# Nanobody substitutions against an SCP2 domain-containing protein

The target is an SCP2 domain-containing protein.

Target sequence: MGQATEQFFAALPRRAPAVLRGPTDGTLQIDLTTGNRTEHWYVELAPGSAQVSREQRPAEATFTVGADLFEELADGRESALAAVFRNEATLSGNVLLFLLFRRFFPDPPGTRDPREVAREVVREQAGRSE

Starting nanobody, numbered sequentially along the chain: QLQLVESGGGLVQAGGSMRLSCAASGSVATYLVGWHRQAPGKQRELVAAIVFESGLGDDSVKGRFTISRDNTKNTVYLQMNSLKVEDTAVYYCARSQRKYNWDWAYWGQGTQVTVSS

Predicted structure:
Amino acid sequence: MGQATEQFFAALPRRAPAVLRGPTDGTLQIDLTTGNRTEHWYVELAPGSAQVSREQRPAEATFTVGADLFEELADGRESALAAVFRNEATLSGNVLLFLLFRRFFPDPPGTRDPREVAREVVREQAGRSE
Amino acid sequence: QLQLVESGGGLVQAGGSMRLSCAASGSVATYLVGWHRQAPGKQRELVAAIVFESGLGDDSVKGRFTISRDNTKNTVYLQMNSLKVEDTAVYYCARSQRKYNWDWAYWGQGTQVTVSS
């Protein structure tokens, strides 16, 4: 298990108030695979709250991914959704919980919206529709 | 049972655009709906999905394909721009069985998209 992964899960409870602003709650199992081993992370999401444990339990959504790839997600070097689309990670169960959880991942480099520092949204945002 | 009918496919030159439609015989508003494609000799792959107002897309087509939904017509669209020969495939519309779930259960028959150079 890599350092970014450990830091990612350790920070969830502290970051939850800022990330989890809506009313949605639920349970998510994160399974990190390395060769023939699997590390289990169980996450309980609620408004303003994320509780994390190392147990394996049935959950409303399950996200399974290689430990090396998850390290890249935790570092913002890859996109969790892109990994699911490429079948490099698997998702089952409630999609809304996955979409909510992925807000904890840093945005990958080149993501356009984070350029707000230049008051951007604009820039050659072709057309400027609303 | 829910019926999904794709339309809008055909032959298009590389660099061109095409819009696919998926008409549903029932509601799509609270379900996961996605466009999948299968090229000859390859496995079917999801290229775009929509849940609520959030369009989700694969990086390989990011910026070129846009998924959208008109809930009043129970129709989902895939706008494809800057088409490439490698986008040639049969495109399938699918909807989840349960609301907000990743459980593709209903499928259309598919529509062929052929991109010529």

All structures and binding outcomes here are computed predictions, with no experiment behind them.

## Round 1: Tyr100Trp

The starting design is the first template, the running best against which a variant is compared. Its CDR3 residue Tyr100 rests on target Leu96 and shares a backbone-to-backbone hydrogen bond with target Val95. Variant Tyr100Trp, modelled against the target, shows essentially no change in affinity, so the template stays.

Tryptophan keeps both interactions, and binder Val51 picks up target Leu99. The larger ring seems to offer little that tyrosine does not.

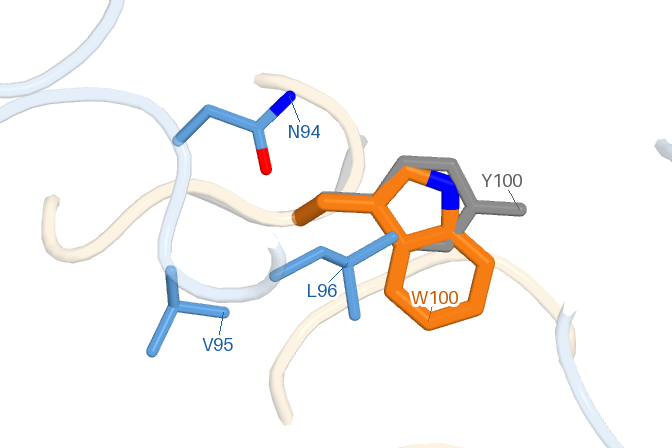
Tyr100Trp, with the old binder laid onto the new pose, the old side chain gray, the new one orange and target Asn94, Val95 and Leu96 blue. The close-ups each come from a single predicted structure, whose polar contacts are dashed; the discussion ignores those that don't recur across predictions.

## Round 2: Asn101Gln

Asn101, in CDR3, lies against target Gly93. Per the predictions, Asn101Gln appears to be neutral and is not kept.

The longer amide hydrogen-bonds to the backbone of target Asn94. The cost of ordering a more flexible side chain and removing its water may cancel the value of that bond.

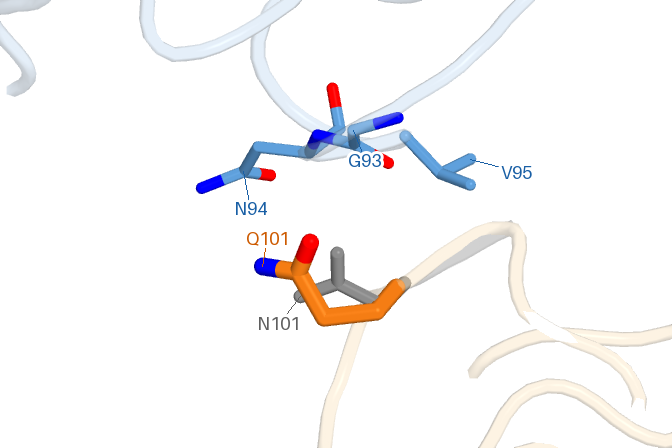
Asn101Gln beside target Gly93, Asn94 and Val95.

## Round 3: Trp102Pro

Trp102, in CDR3, nestles against target Val84, Leu91 and Val95, and its backbone hydrogen-bonds to that of target Gly93. For this binder, Trp102Pro is predicted to hinder binding severely, and it is dropped.

The variant cannot be placed reliably on the target. Proline lacks both the broad indole ring and a backbone NH, and it constrains the loop, so packing and backbone pairing could suffer together.

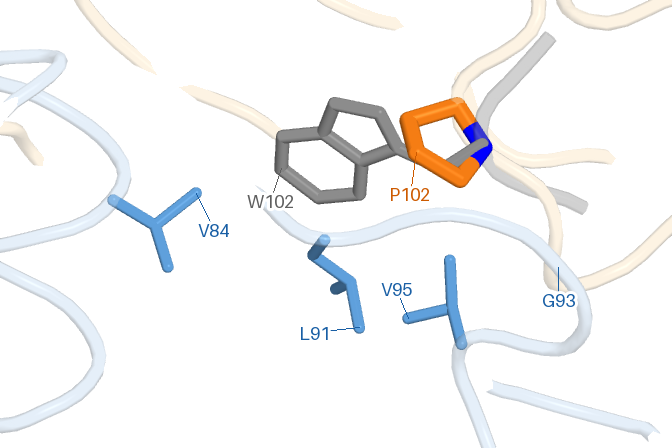
Trp102Pro laid onto the earlier design's pose, with target Val84, Leu91, Gly93 and Val95.

## Round 4: Trp102Phe

The same tryptophan, with its contacts to target Val84, Leu91, Gly93 and Val95, now becomes phenylalanine. Variant Trp102Phe shows a loss in predicted affinity, and Trp102 stays.

Again the placement is uncertain. Phenylalanine keeps an aromatic ring and a normal backbone, which may be why it costs less than proline. The remaining loss suggests that this hydrophobic patch needs the size or shape of the indole.

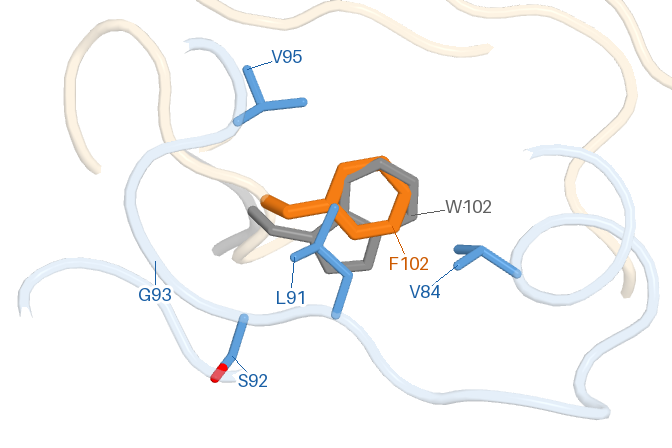
Trp102Phe with target Val84, Leu91, Ser92, Gly93 and Val95.

## Round 5: Tyr100Gly

This substitution removes the CDR3 ring that lies on target Leu96, at the residue whose backbone pairs with target Val95. In the models, Tyr100Gly appears to be neutral for binding, and the template keeps tyrosine.

The Leu96 contact disappears while the hydrogen bond, which needs no side chain, survives. In this template the ring seems dispensable.

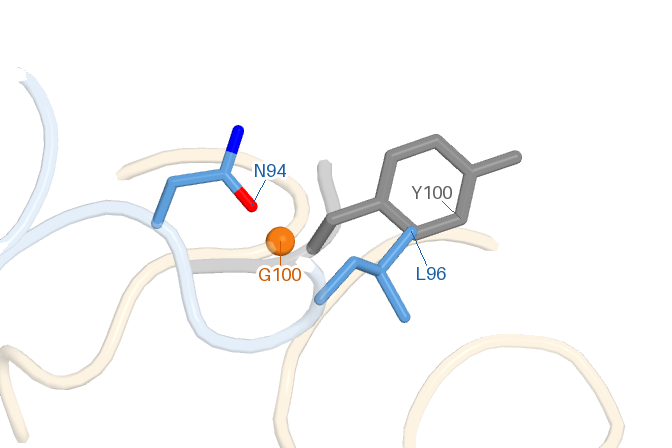
Tyr100Gly near target Asn94 and Leu96.

## Round 6: Gly57Leu/Asp58Val/Tyr100Asn

In CDR2, Gly57 grazes target Phe85 and Asp58 rests against it, while CDR3 Tyr100 engages target Val95 and Leu96. For this binder, Gly57Leu/Asp58Val/Tyr100Asn is computed to be binding-neutral and is not carried forward.

Leu57 only brushes target Leu81 and Phe85, Val58 stays on Phe85, and Asn100 keeps both of the tyrosine's interactions. The similar contacts fit the similar result, though opposing effects could be hidden in the combination.

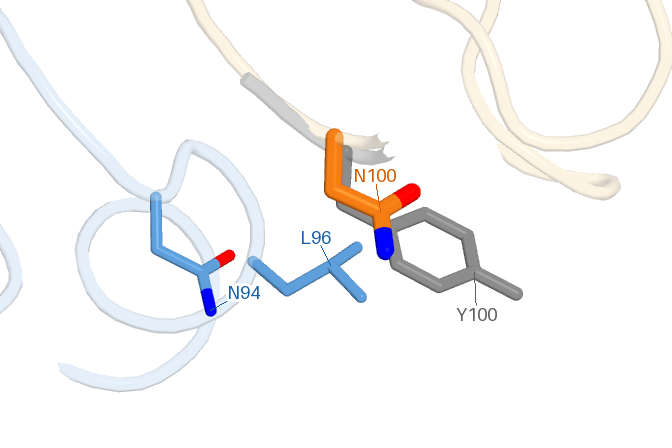
Tyr100Asn near target Asn94 and Leu96.

## Round 7: Asp58Tyr

Binder Asp58, which lies against target Phe85, changes alone. Variant Asp58Tyr, modelled against the target, has about the same affinity, so the template stands.

Tyr58 finds no consistent partner. Elsewhere, binder Phe52 gains target Glu120 and Val121, and binder Tyr100 gains target Glu124. These may offset the lost Phe85 contact, or that contact may be worth little.

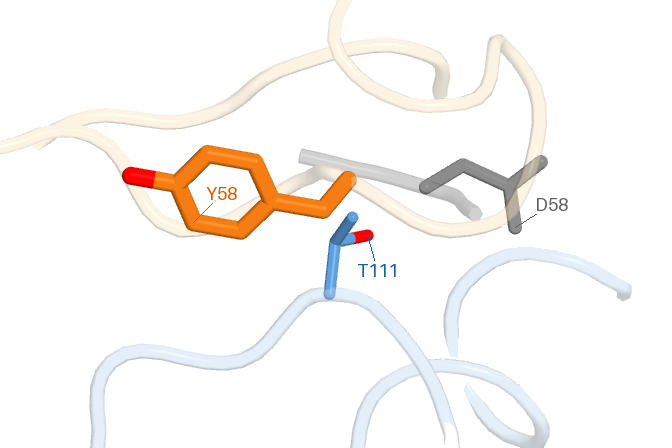
Asp58Tyr with target Thr111, the old binder laid onto the new pose.

## Round 8: Gly57Tyr

Gly57, in CDR2, has only glancing contact with target Phe85. Per the predictions, Gly57Tyr appears to boost binding, and the variant becomes the template.

Tyr57 also just skims Phe85, so the contacts do not explain the gain. Replacing a flexible glycine might steady CDR2, although leucine here brings no net benefit within the round 6 combination.

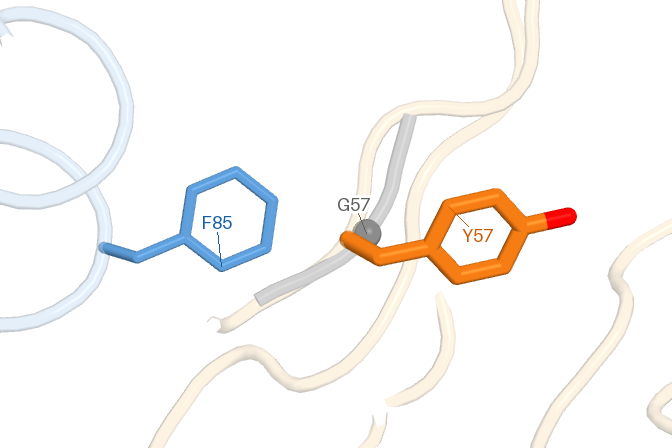
Gly57Tyr with target Phe85, the old binder laid onto the new pose.

## Round 9: Phe52Arg

In the new template, CDR2 Phe52 lies against target Glu124. For this binder, Phe52Arg is predicted to help binding, and it joins Tyr57 in the template.

The pose shifts, and Arg52 settles against target Leu96. Arginine's long aliphatic stem can cover a leucine while its charged tip stays in water. That is a plausible source of the gain, but its effect cannot be separated from the change in pose.

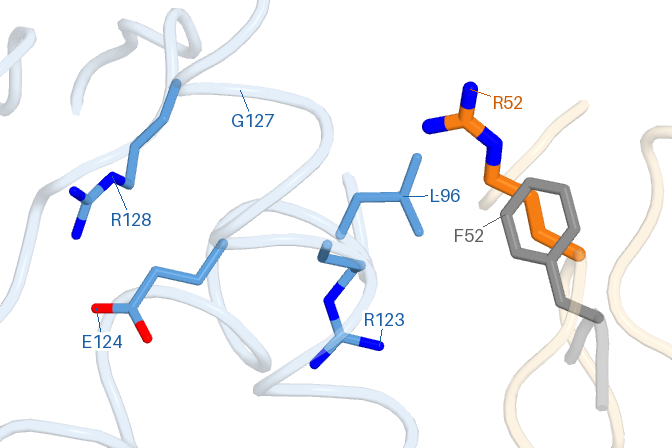
Phe52Arg with target Leu96, Arg123, Glu124, Gly127 and Arg128.

## Round 10: Tyr100Gly

Tyr100Gly returns, now alongside Arg52 and Tyr57. Binder Tyr100 still covers target Leu96 and pairs with the backbone of target Val95. This time the variant shows a loss in computed affinity and is set aside.

As in round 5, glycine keeps the hydrogen bond and gives up Leu96, so the local contacts do not account for the difference. The shifted pose may rely more on the ring. A substitution tolerated in one template can be costly in another.

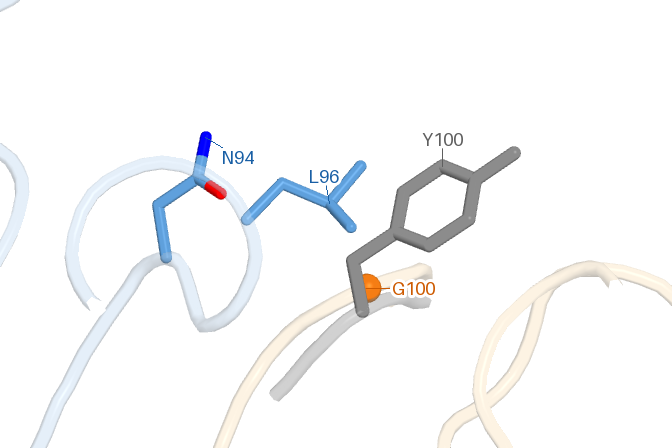
Tyr100Gly beside target Asn94 and Leu96.

## Round 11: Leu56Tyr

Leu56, in CDR2, sits among target Leu81, Phe85 and Leu99, all on helices. In the models, Leu56Tyr appears to compromise binding, and leucine stays.

Tyr56 keeps Leu81 and Leu99 but loses Phe85. Binder Val51 trades target Leu96 for Leu99, and binder Trp102 picks up Phe85. A rigid ring with a polar tip probably fits this nonpolar site less well and disturbs the neighbouring packing.

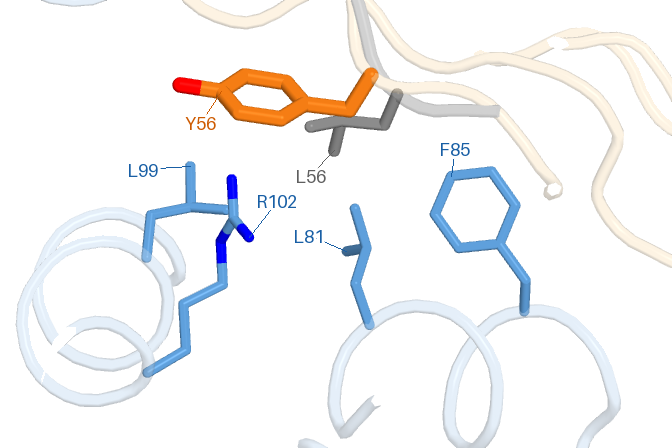
Leu56Tyr with target Leu81, Phe85, Leu99 and Arg102.

## Round 12: Val51Tyr/Leu56Val/Tyr57Trp

Within CDR2, Val51 touches target Leu96, Leu56 meets target Leu81, Phe85 and Leu99, and Tyr57 brushes Leu81 and Phe85. For this binder, Val51Tyr/Leu56Val/Tyr57Trp is expected to hinder binding greatly, and the template is unchanged.

No trustworthy pose emerges. Extra bulk at 51 or 57 could crowd the interface, and the shorter valine at 56 could leave a gap, but the loss cannot be assigned to any one substitution.

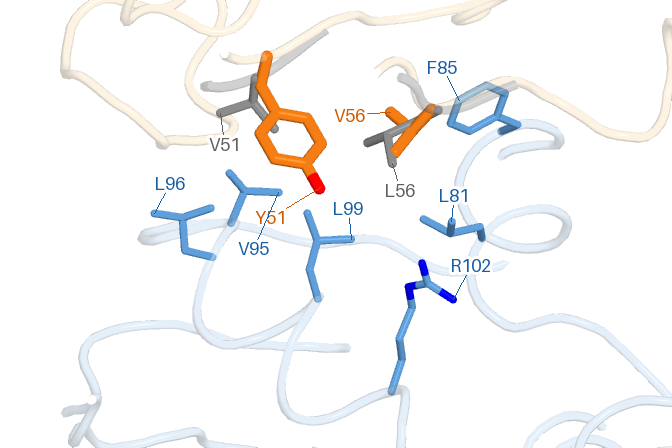
Leu56Val and Val51Tyr with target Leu81, Phe85, Val95, Leu96, Leu99 and Arg102.

## Round 13: Asp58Ala

Binder Asp58, still against target Phe85, is trimmed to alanine. Variant Asp58Ala shows no appreciable change in predicted affinity and is not kept.

Ala58 maintains the Phe85 contact. The carboxylate therefore seems unimportant, in line with the tolerance at this position in rounds 6 and 7.

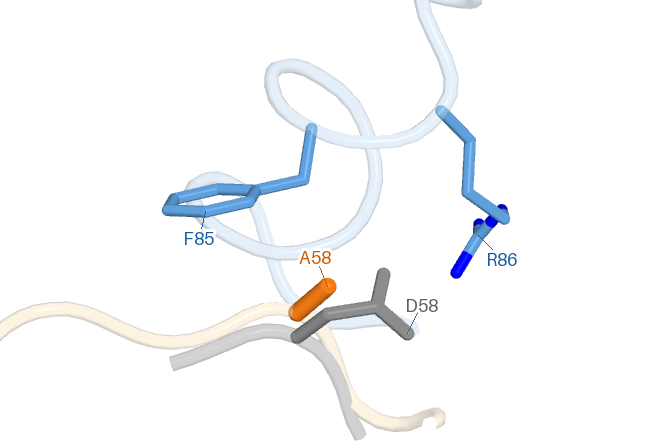
Asp58Ala near target Phe85 and Arg86.

## Round 14: Asn101Val

Asn101 meets target Gly93 from between the CDR3 residues that pair with the target's backbone. Per the predictions, Asn101Val appears to weaken binding, so it is dropped.

Val101 only grazes target Gly93 and Val95. Binder Leu32 gains Val95, but binder Val51 loses target Leu96 and binder Trp102 loses target Leu91. Since glutamine is tolerated, the nonpolar, beta-branched valine may sit poorly against this target loop and unsettle the surrounding contacts.

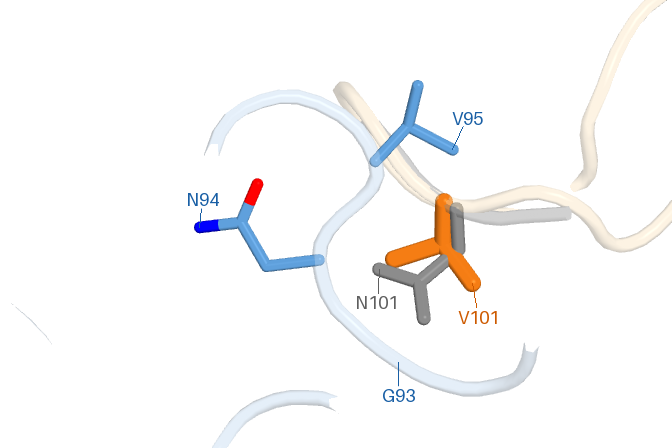
Asn101Val beside target Gly93, Asn94 and Val95.

## Round 15: Glu53Arg

This substitution reverses the charge of CDR2 Glu53, which has no stable partner on the target. For this binder, Glu53Arg is modelled as binding-neutral, and Glu53 stays.

Arg53 reaches target Gly127, near the end of the chain. A contact so far toward the periphery probably adds little.

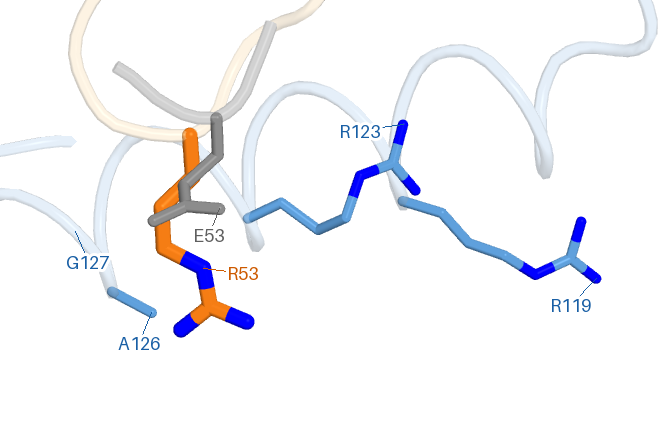
Glu53Arg with target Arg119, Arg123, Ala126 and Gly127.

## Round 16: Ser54Tyr

Ser54, in CDR2, hydrogen-bonds to target Arg123. Variant Ser54Tyr, modelled against the target, shows a gain in affinity. The template now carries Arg52, Tyr54 and Tyr57.

Tyr54 gives up the hydrogen bond and lies across target Leu96 and Leu99. Covering these helical leucines likely extends the hydrophobic interface around binder Val51 and Leu56, and seems worth more than a polar bond that competes with water.

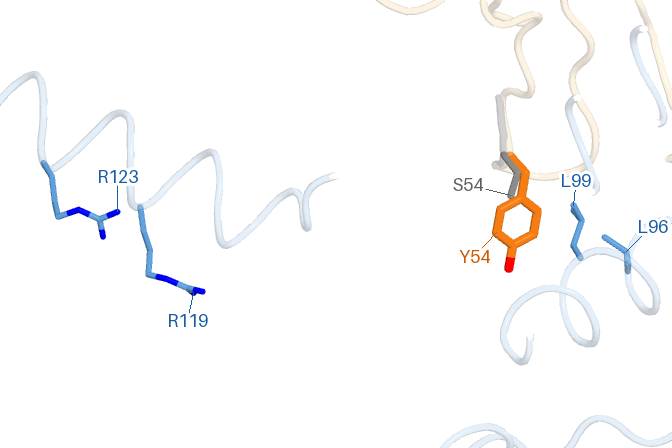
Ser54Tyr with target Leu96, Leu99, Arg119 and Arg123.

## Round 17: Tyr54Val/Leu56Met/Asp58Phe

In CDR2, Tyr54 covers target Leu96 and Leu99, Leu56 contacts target Leu81, Phe85 and Leu99, and Asp58 adjoins Phe85. In the models, Tyr54Val/Leu56Met/Asp58Phe appears to be neutral, and the template stays.

Val54 retains only Leu99, Met56 keeps all of the leucine's partners, and Phe58 touches target Arg86 as well as Phe85. Flexible methionine may adapt to the site in a way tyrosine cannot. A loss at 54 could also be balanced by a gain at 58, though no variant tests these separately.

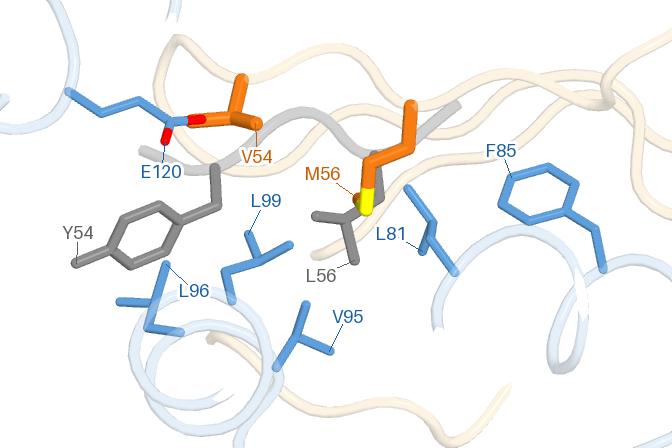
Leu56Met and Tyr54Val with target Leu81, Phe85, Val95, Leu96, Leu99 and Glu120.

## Round 18: Thr30Asn/Gly55Leu/Asn101Asp

Thr30 in CDR1 and Gly55 in CDR2 make no lasting contact with the target, while Asn101 in CDR3 rests on target Gly93. For this binder, Thr30Asn/Gly55Leu/Asn101Asp is predicted to help binding, and all three substitutions enter the template.

Asn30 and Leu55 still lack steady partners, and Asp101 only skims target Gly93 and Asn94. The contacts leave the gain unexplained. Changes in loop shape or charge could contribute, but no single substitution can take the credit.

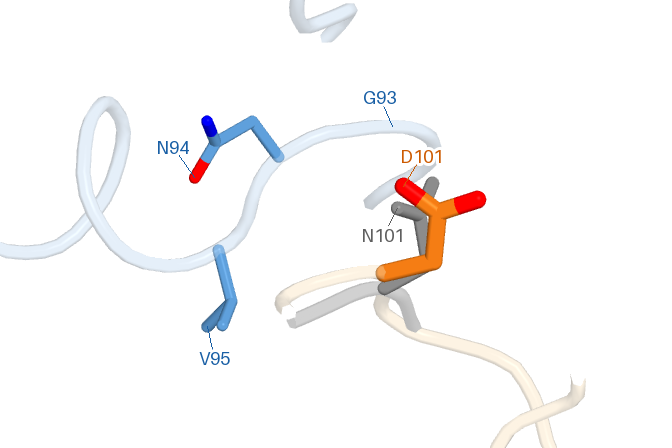
Asn101Asp beside target Gly93, Asn94 and Val95.

## Final design: Thr30Asn/Phe52Arg/Ser54Tyr/Gly55Leu/Gly57Tyr/Asn101Asp

The round 18 variant is the best of the series. It ranks far above the start, and its interface is predicted with confidence.

Final sequence: QLQLVESGGGLVQAGGSMRLSCAASGSVANYLVGWHRQAPGKQRELVAAIVREYLLYDDSVKGRFTISRDNTKNTVYLQMNSLKVEDTAVYYCARSQRKYDWDWAYWGQGTQVTVSS

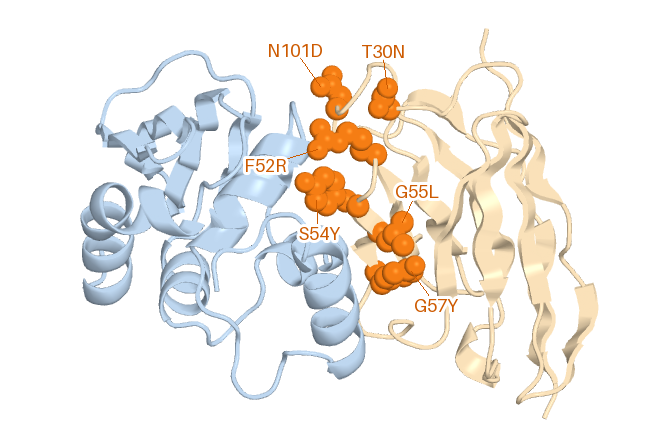
The whole final complex, with the target pale blue, the binder pale orange and the side chains that differ from the start as orange spheres.

## What this target wants from a binder

The predictions favor a binder that pairs with the target's backbone at Gly93 and Val95 and covers the hydrophobic surface on either side. In CDR3, they favor tryptophan at 102, against target Val84, Leu91 and Val95. Position 100 does best to keep a side chain that reaches target Leu96, as tyrosine does, and polar residues appear to suit position 101.

In CDR2, the models favor nonpolar packing on the target's helices. Binder Val51, Arg52 and Tyr54 gather around target Leu96, with Tyr54 extending to target Leu99. Position 56 suits leucine, or possibly methionine, against target Leu81, Phe85 and Leu99, and framework Leu46 also covers Phe85. Binder Tyr57 and the Asn30/Leu55/Asp101 combination are favored for reasons the contacts do not reveal, while positions 53 and 58 tolerate the changes tried.

The predictions disfavor proline or phenylalanine at 102, valine at 101, tyrosine at 56, the combined Val51Tyr/Leu56Val/Tyr57Trp change, and glycine at 100 once Arg52 and Tyr57 are in place.